The target is glycine cleavage system H protein from Nitrosomonas europaea.

Target sequence: MSVPAELKYTESHEWVRLEADGSVTVGITQHAQELLGDMVFVQLPDVGRALAQREDCAVVESVKAASDIYAPLGGEVIAVNSEVETSPEKINEDCYAAWLFKLKPANAGEVDGLLDAGGYQKLLDSEAH

Starting nanobody, numbered sequentially along the chain: QWQLVESGGGLVQAGGSLRLSCTASGFTFGIRISGWYRQTAGNEREWVAFINEGGRTRYADSVKGRFTISRDNAKNTVYLQMNSLKPEDTAVYYCATLLKERGWGEFYWGQGTPVTVSS

Predicted starting complex, target first:
């Protein structure tokens, strides 16, 4: 199961990439998309929405299940991936390319509370179904 | 207590049409997504069509252009109009509904309505 070393992760299976400009890009992990199965709908937040850390802000819906997506950091939504909204199956094809939304963090220090790849892998090992 | 009841199945000749209905009752909160699945003996259920609360739809490739999913929110009913039926469409058709407030949600299933398409 792929857990890219350069990303940060949440316990709710979001991945986070810190961009050079200080924004963050958010998606769901390989584990999450495997649990959900084939995606049918994605509901993304409005650009400009202010989110609190851990606030539910998006929904992914598959052929067998749905899950809330939680903001990994507090901040403003600055972009959403309309290609994923139009073609949700792109998440199944490559969930690390199929980002969902981007944030401008209100408090960049919140990144320090996220899991690195090793910490996320330990979480996955402990949650083995 | 909530339940999903499918109706409209039966025996039909190839090229014919059927309209399936799925009525939901007893729900205390909104339905986010509804869909139809089908299953032949010894196989996994396969999805057929979905409709979300905003009216957007998705179809399996095998049924595109022949099947239409729709919903009537006032009646809590989802319909599957099946046209140009083929023997391959023979299956038990299940209504499925996603009820989700927060976190993880899974589909709830009806009892199924059999459809047989004779050649």
């Amino acid at each position: 199961m792929s857990v890219p070393a350069e990303l940060k992760y949440t316990e709710s299976h979001e991945w986070v990439r810190l961009e050079a400009d200080g924004s963050v890009t958010v998606g769901i992990t390989q584990h999450a998309q495997e649990l959900l199965g084939d995606m049918v709908f994605v509901q993304l937040p409005d650009v400009g929405r202010a989110l609190a850390q851990r606030e539910d802000c998006a929904v992914v819906e598959s052929v067998k299940a749905a899950s809330d997506i939680y903001a990994p950091l507090g901040g403003e939504v600055i972009a959403v991936n309309s290609e994923v909204e139009t073609s949700p199956e792109k998440i199944n094809e490559d969930c690390y390319a199929a980002w969902l939304f981007k944030l401008k963090p209100a408090n960049a220090g919140e990144v320090d509370g996220l899991l690195d790849a090793g910490g996320y892998q330990k979480l996955l090992d402990s949650e083995a179904h | 207590q909530w339940q999903l009841v499918e109706s409209g199945g039966g025996l039909v000749q190839a090229g014919g049409s059927l309209r399936l209905s799925c009525t939901a009752s007893g729900f205390t909160f909104g339905i986010r997504i509804s869909g139809w699945y089908r299953q032949t003996a010894g196989n996994e259920r396969e999805w057929v069509a979905f409709i979300n609360e905003g009216g957007r739809t998705r179809y399996a490739d095998s049924v595109k252009g022949r099947f239409t999913i729709s919903r009537d929110n006032a009646k809590n009913t989802v319909y599957l109009q099946m046209n140009s039926l083929k023997p391959e469409d023979t299956a038990v058709y299940y209504c499925a509904t996603l009820l989700k407030e927060r976190g993880w949600g899974e589909f709830y299933w009806g009892q199924g309505t059999p459809v047989t398409v004779s050649s």

All structures and binding outcomes here are computed predictions rather than measurements.

## Trial 1: Trp104Val

Against the starting design, our first incumbent, Trp104Val is predicted to bind worse. In the binder's CDR3 loop, Trp104 rests against the target's Leu35, Leu36, Ala65 and Ser67. With valine, no reliable binding pose emerges, probably because a short, branched side chain cannot span that largely hydrophobic patch. Tryptophan stays.

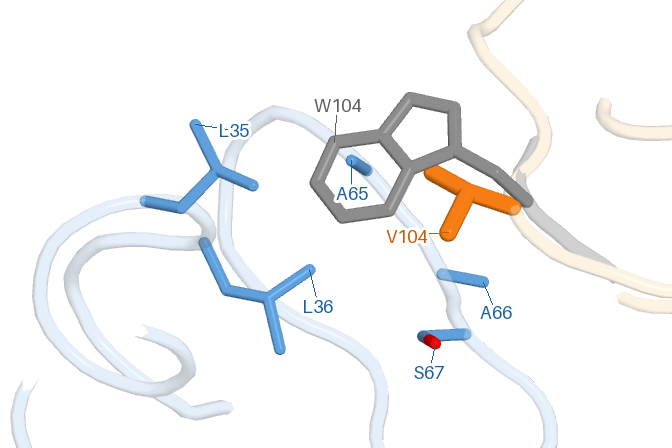
Trp104Val, with the old side chain in gray, the new one in orange, and target residues Leu35, Leu36, Ala65, Ala66 and Ser67 in blue. Only one of the repeated predictions is pictured each time, with dashes for its possible hydrogen bonds; a bond that most other predictions lack is treated as absent in the text.

## Trial 2: Leu99Phe

With Leu99Phe in place, the binder roughly matches the incumbent in predicted binding. Neither side chain at this CDR3 position keeps steady contact with the target, so the aromatic ring seems to have little to offer. Some contacts shift elsewhere, and the change is not kept.

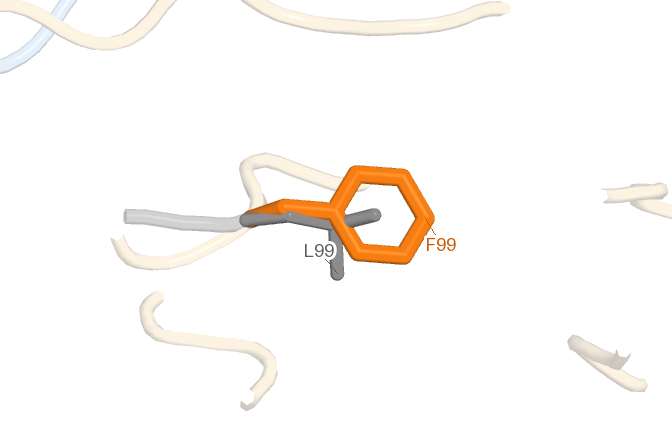
Leu99Phe, with no target residue near enough to draw.

## Trial 3: Ile33Met

Introducing Ile33Met is expected to raise binding to the target. In CDR1, isoleucine lies against the target's Phe41. Methionine keeps that contact and also reaches target Glu61, plausibly because its chain is longer and more flexible. Although the binder's Lys100 loses its contacts, including a salt bridge to target Asp68, this design becomes the incumbent.

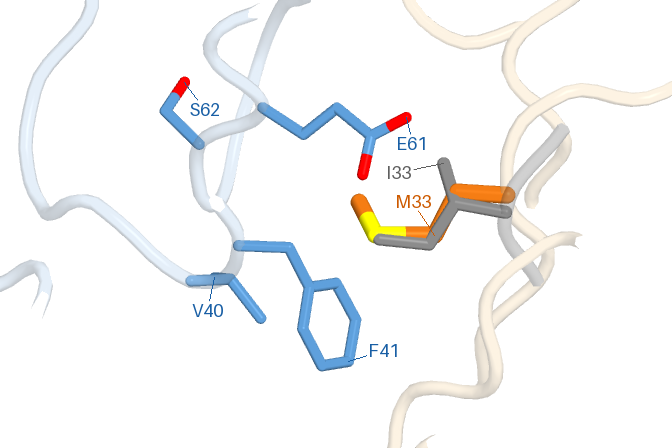
Ile33Met beside target residues Val40, Phe41, Glu61 and Ser62.

## Trial 4: Arg58Ser

If Arg58Ser goes ahead, the incumbent is predicted to remain the better binder by far. Arg58, in CDR2, hydrogen bonds to the backbone of the target's Val40 and Thr86 and lies along its Val40, Phe41 and Pro88. Serine is probably too short to do either job, and the variant cannot be placed on the target with confidence.

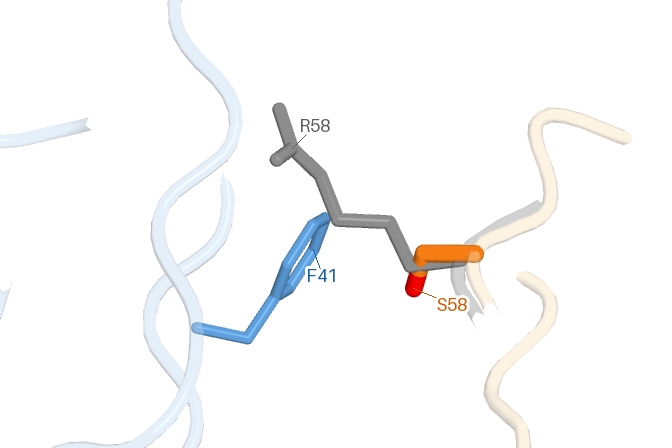
Arg58Ser near target Phe41, with the old binder laid onto the new pose.

## Trial 5: Glu53Ile

With Glu53Ile, predicted affinity falls sharply. This CDR2 glutamate has no steady partner on the target, and isoleucine only grazes target Gln43. Elsewhere, the binder's Met33 gains contacts while its Arg58 loses target Pro88 and its Leu98 loses target Ala66. These mixed shifts do not explain so large a drop. The change is discarded.

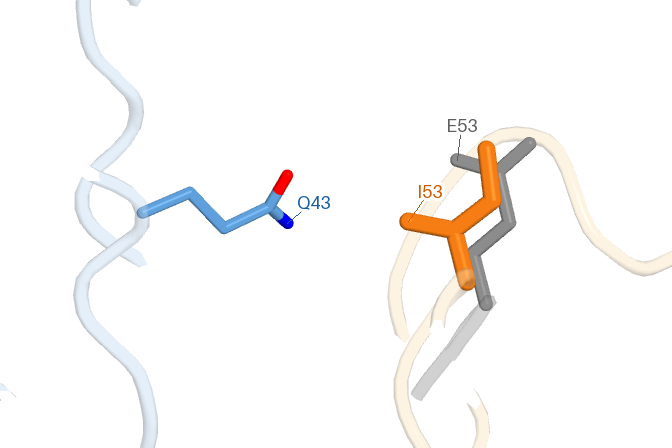
Glu53Ile next to target Gln43.

## Trial 6: Asn52Asp + Glu53Arg + Gly54Lys + Lys100Met

Let's talk about Asn52Asp + Glu53Arg + Gly54Lys + Lys100Met. The combination helps predicted binding and becomes the incumbent.

In CDR2, Asp52 stays against the target's Phe41 and adds a hydrogen bond to its Gln43, despite sitting near the like charge of target Glu61. The binder's Arg53 and Lys54 only brush the surface. In CDR3, Met100 settles against target Ala66 and Ser67, where lysine had no steady contact. The binder's Met33 also gains a backbone hydrogen bond to target Glu61, while its Arg102 loses a salt bridge to target Asp56. Since the changes arrive together, this trial cannot credit any one of them.

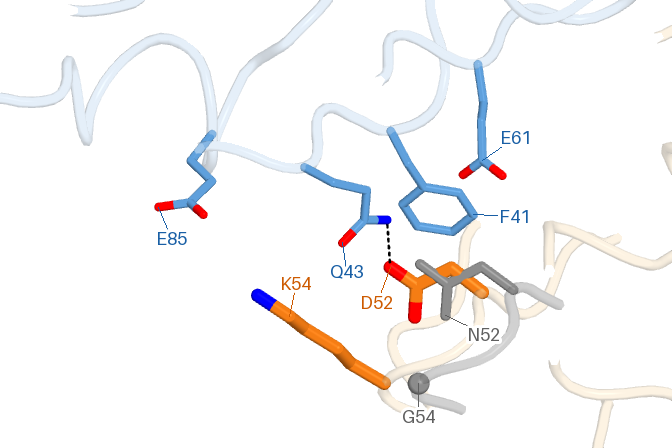
Asn52Asp + Gly54Lys with target residues Phe41, Gln43, Glu61 and Glu85.

## Trial 7: Gly105Asn

Compared with the incumbent, Gly105Asn comes out worse in modelled binding. Either residue at this CDR3 position makes a backbone-to-backbone hydrogen bond with target Ala66, and the added side chain finds no partner. Other contacts rearrange, with the binder's Met33 losing its hydrogen bond to target Glu61. Making room for asparagine may nudge the binder out of position, and glycine stays.

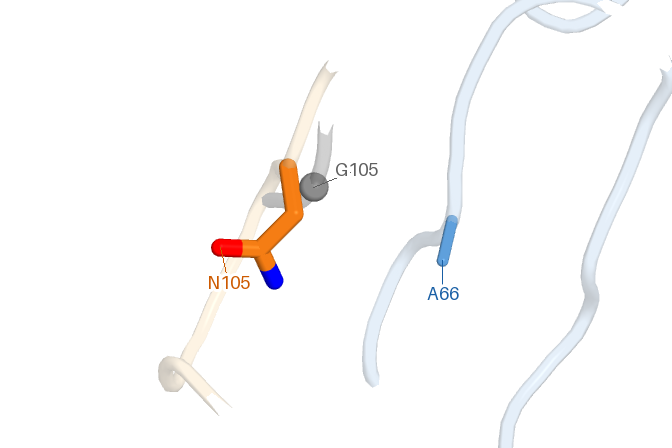
Gly105Asn beside target Ala66.

## Trial 8: Gly103Ser

With Gly103Ser in place, the binder is predicted to underperform the incumbent by a wide margin. Gly103, in CDR3, pairs its backbone with that of target Asp68, whereas the serine variant has no dependable pose. Serine may alter the loop's preferred shape, though there are no new contacts to confirm that. The incumbent stands.

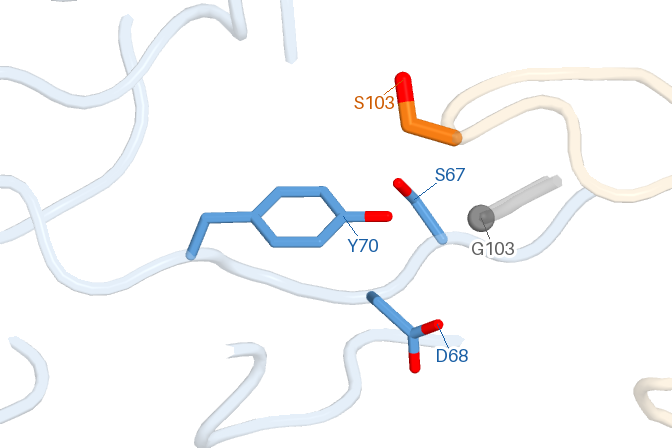
Gly103Ser with target residues Ser67, Asp68 and Tyr70.

## Trial 9: Arg56Ile

Introducing Arg56Ile is expected to lower binding greatly. Arg56, in CDR2, leans on the target's Phe41 and hydrogen bonds to its Gln43 and the backbone of its Val42. An isoleucine side chain has less reach and cannot donate hydrogen bonds, which may be why the pose becomes uncertain. Arginine is retained.

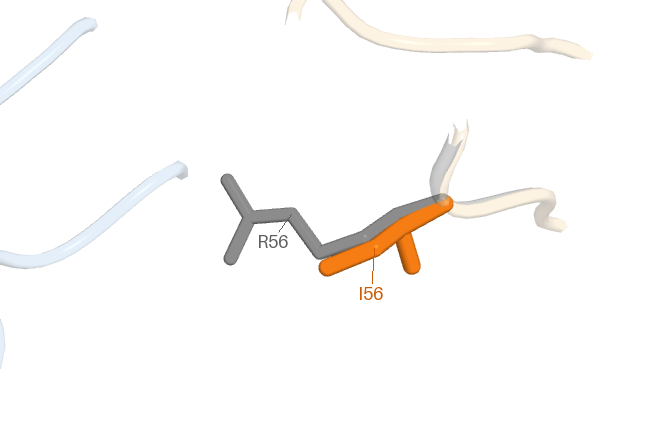
Arg56Ile, with the old binder laid onto the new pose and no target residue near enough to draw.

## Trial 10: Asp52Asn

If Asp52Asn goes ahead, the incumbent keeps a large lead in predicted binding. This reversal isolates one change from trial 6. Asparagine still touches target Phe41 and removes the like-charge pairing with target Glu61, but its hydrogen bond to target Gln43 is gone. The binder's Met33 and Arg56 lose hydrogen bonds too, although new ones form elsewhere. Aspartate stays, apparently supporting a polar network worth more than any repulsion costs.

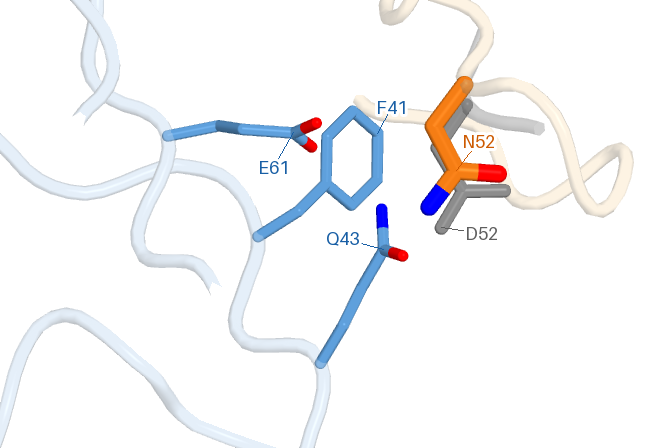
Asp52Asn among target residues Phe41, Gln43 and Glu61.

## Trial 11: Leu98Trp

With Leu98Trp, computed affinity drops steeply. Leu98, in CDR3, nestles against the target's Glu61, Ala65 and Ala66. The tryptophan variant finds no convincing pose, suggesting that its large rings do not fit the space leucine fills. The change is dropped.

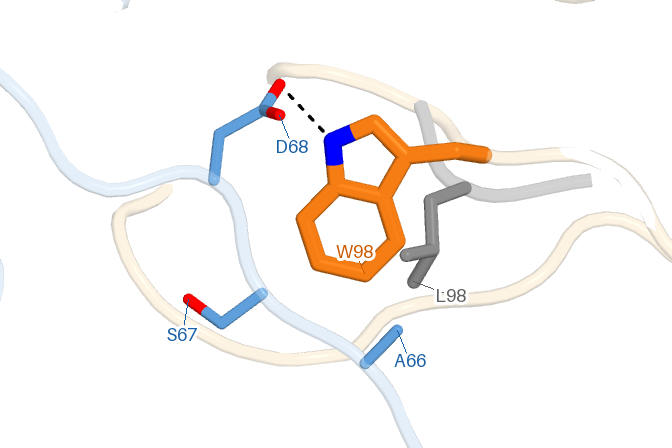
Leu98Trp near target Ala66, Ser67 and Asp68, with the old binder laid onto the new pose.

## Trial 12: Arg58Lys

Consider Arg58Lys. It helps predicted binding slightly and is carried forward. Lysine keeps the packing against target Val40 and Phe41 and the hydrogen bond to the Val40 backbone, giving up the bond to target Thr86. Taken with the serine result, this suggests that a long, positive side chain reaching Val40 matters more than the link to Thr86.

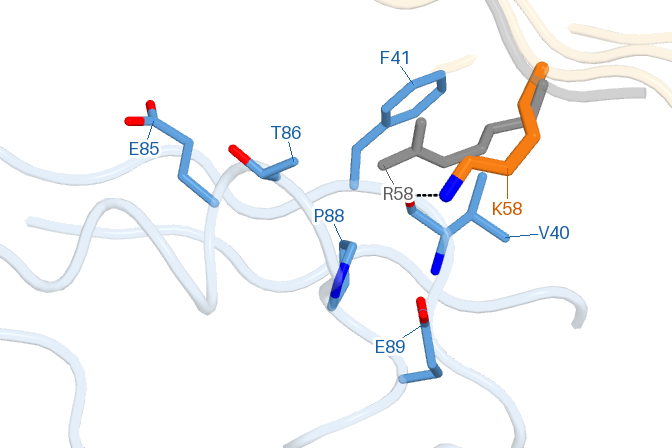
Arg58Lys with target residues Val40, Phe41, Glu85, Thr86, Pro88 and Glu89.

## Trial 13: Leu99His

Set against the incumbent, Leu99His is predicted to bind slightly better, and it is kept. Neither residue at this CDR3 position touches the target steadily, so the contacts do not explain the small gain.

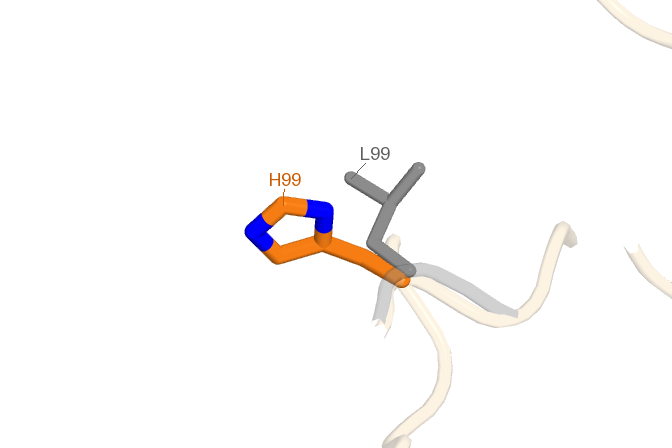
Leu99His, with no target residue close enough to show.

## Trial 14: Asp52Asn + Lys58Arg + His99Leu + Met100Lys

With Asp52Asn + Lys58Arg + His99Leu + Met100Lys in place, the binder falls far short of the incumbent in predicted binding. Each change restores a starting residue. Arg58 regains target Thr86 and Pro88, but Asn52 loses the hydrogen bond to target Gln43, and Lys100 lets go of target Ala66 and Ser67. Position 99 remains out of contact. Trial 10 suggests that Asp52Asn could account for much of the loss. None of the reversals is kept.

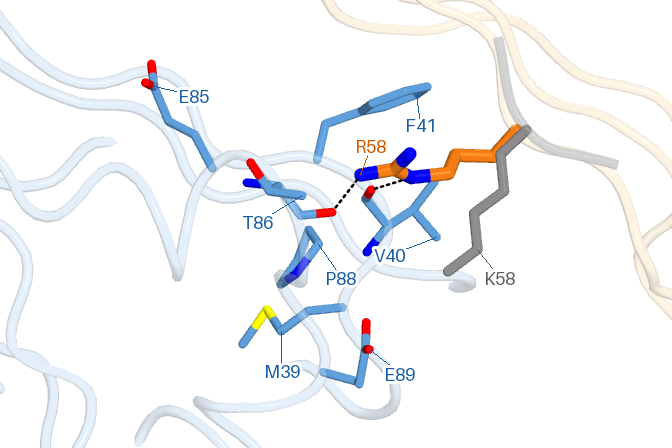
Lys58Arg with target residues including Val40, Phe41, Thr86 and Pro88.

## Trial 15: Arg32Leu

Introducing Arg32Leu is expected to leave binding about where it was. In CDR1, Arg32 touches the target's Val59 and forms a salt bridge with its Asp68. Leucine rests on target Glu61 instead, while the binder's Met100 picks up contact with Asp68. The salt bridge appears replaceable, but with no gain the incumbent holds.

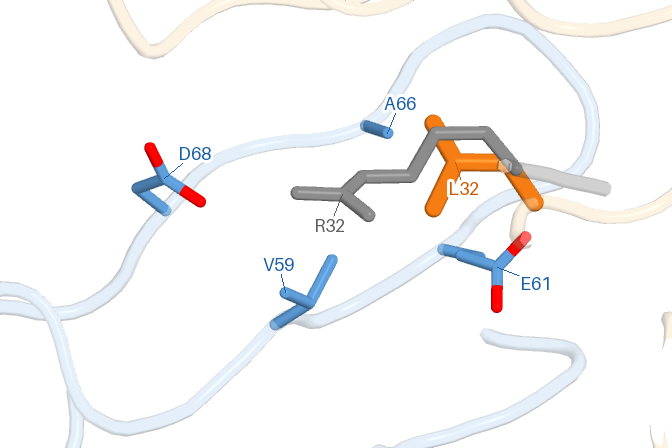
Arg32Leu among target residues Val59, Glu61, Ala66 and Asp68.

## Trial 16: Phe107Tyr

If Phe107Tyr goes ahead, the incumbent is predicted to remain the better binder. Both rings at this CDR3 position sit against the target's Val63 and Lys64, and tyrosine adds a hydrogen bond to the backbone of its Ser62. That bond may not repay the cost of taking a hydroxyl group out of water, though the contacts alone do not show why the design slips.

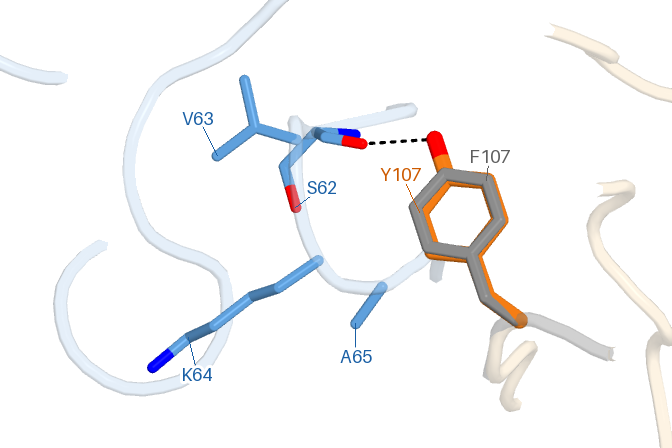
Phe107Tyr beside target residues Ser62, Val63, Lys64 and Ala65.

## Trial 17: Phe29Ile

With Phe29Ile, predicted affinity rises slightly, and the variant becomes the incumbent. Neither side chain has a steady target contact. An indirect effect on the shape of CDR1 is possible, but the contacts offer no explanation.

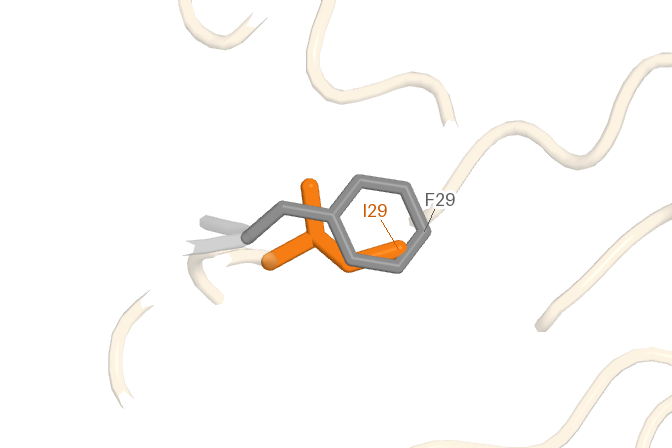
Phe29Ile, with no target residue within drawing range.

## Trial 18: Arg53Ile + His99Val + Met100Arg + Phe107Asn

Let's talk about Arg53Ile + His99Val + Met100Arg + Phe107Asn. The set hurts predicted binding and is not adopted.

Arg100 keeps target Ala66 and Ser67, reaches target Val59 and forms a salt bridge with target Asp68. Ile53, however, only skims target Gln43, where arginine had come to rest, and Val99 has no steady contact. Asn107 trades aromatic packing on target Val63 and Lys64 for hydrogen bonds to their backbone, and the binder's Trp47 also loses Val63. Uncovering that hydrophobic residue may outweigh the polar gains, but no single change is isolated.

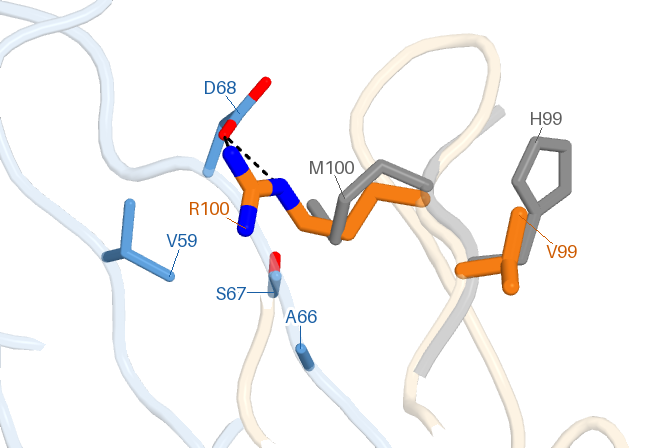
Met100Arg + His99Val with target residues Val59, Ala66, Ser67 and Asp68.

## Trial 19: Leu98Pro + Met100His + Gly103Met + Trp104Met

Next to the incumbent, Leu98Pro + Met100His + Gly103Met + Trp104Met is worse in modelled binding and is set aside.

Pro98 keeps target Ala66 but loses Glu61 and Ala65, and His100 gives up target Ala66 and Ser67 for a glancing contact with Asp68. Met104 still covers the target's Leu35, Leu36 and Ser67 but misses Ala65. Met103 preserves the backbone bond to target Asp68 and adds contacts with target Ser12, Ser67 and Tyr70, so this position can hold a side chain in some settings. Thinner packing around target Ala65 is a plausible cause, though the individual effects cannot be separated.

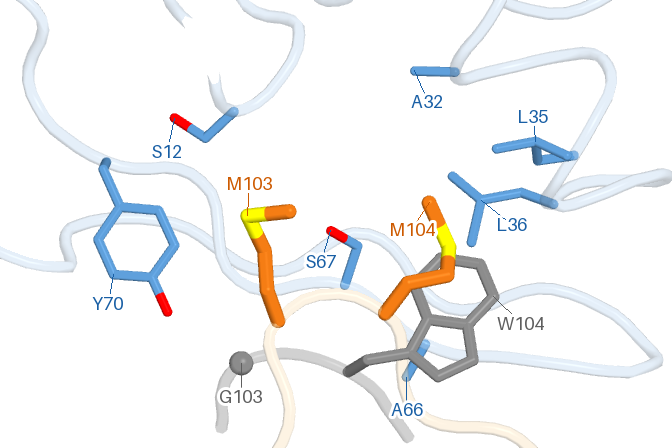
Trp104Met + Gly103Met with target residues including Ser12, Leu35, Leu36, Ser67 and Tyr70.

## What this target wants

The best design is the incumbent from trial 17, predicted to bind far better than the start and with a confidently modelled interface. It carries Phe29Ile + Ile33Met + Asn52Asp + Glu53Arg + Gly54Lys + Arg58Lys + Leu99His + Lys100Met.

Final sequence: QWQLVESGGGLVQAGGSLRLSCTASGFTIGIRMSGWYRQTAGNEREWVAFIDRKGRTKYADSVKGRFTISRDNAKNTVYLQMNSLKPEDTAVYYCATLHMERGWGEFYWGQGTPVTVSS

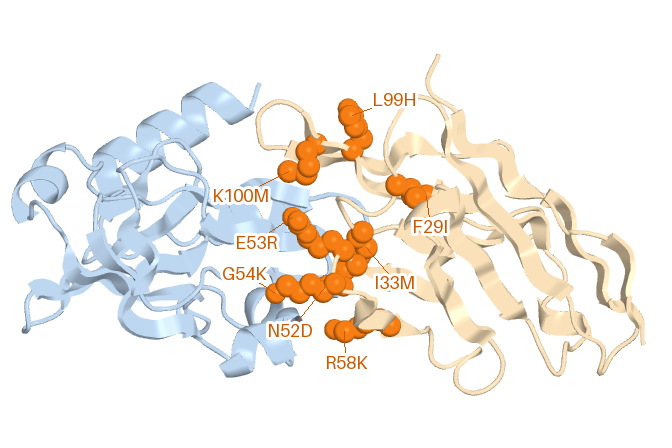
The final complex, with the target in pale blue, the binder in pale orange and side chains that differ from the start as orange spheres.

Along the target strand from Val40 to Gln43, the predictions favor hydrophobic packing edged with hydrogen bonds. The binder's Phe50 and a flexible methionine at 33 cover target Val40 and Phe41. Aspartate at binder position 52 bonds to target Gln43, while long, positive side chains reach the strand's backbone: arginine at 56 and, by a slight margin, lysine at 58.

From target Glu61 to Asp68, they favor well-fitted nonpolar side chains and close backbone pairing. On the binder, that means leucine at 98, phenylalanine at 107, glycines at 103 and 105, and tryptophan at 104, which extends to target Leu35 and Leu36. Methionine at 100 fits here too, though it is never tested alone. The binder's framework residues Tyr37 and Trp47, never varied, hold target Val63.

The predictions argue against shortening the side chains at binder positions 56, 58 and 104, adding bulk at 98 or the two glycines, and placing asparagine at 52 or isoleucine at 53. They also discourage a more polar residue at 107, even one that brings a new hydrogen bond.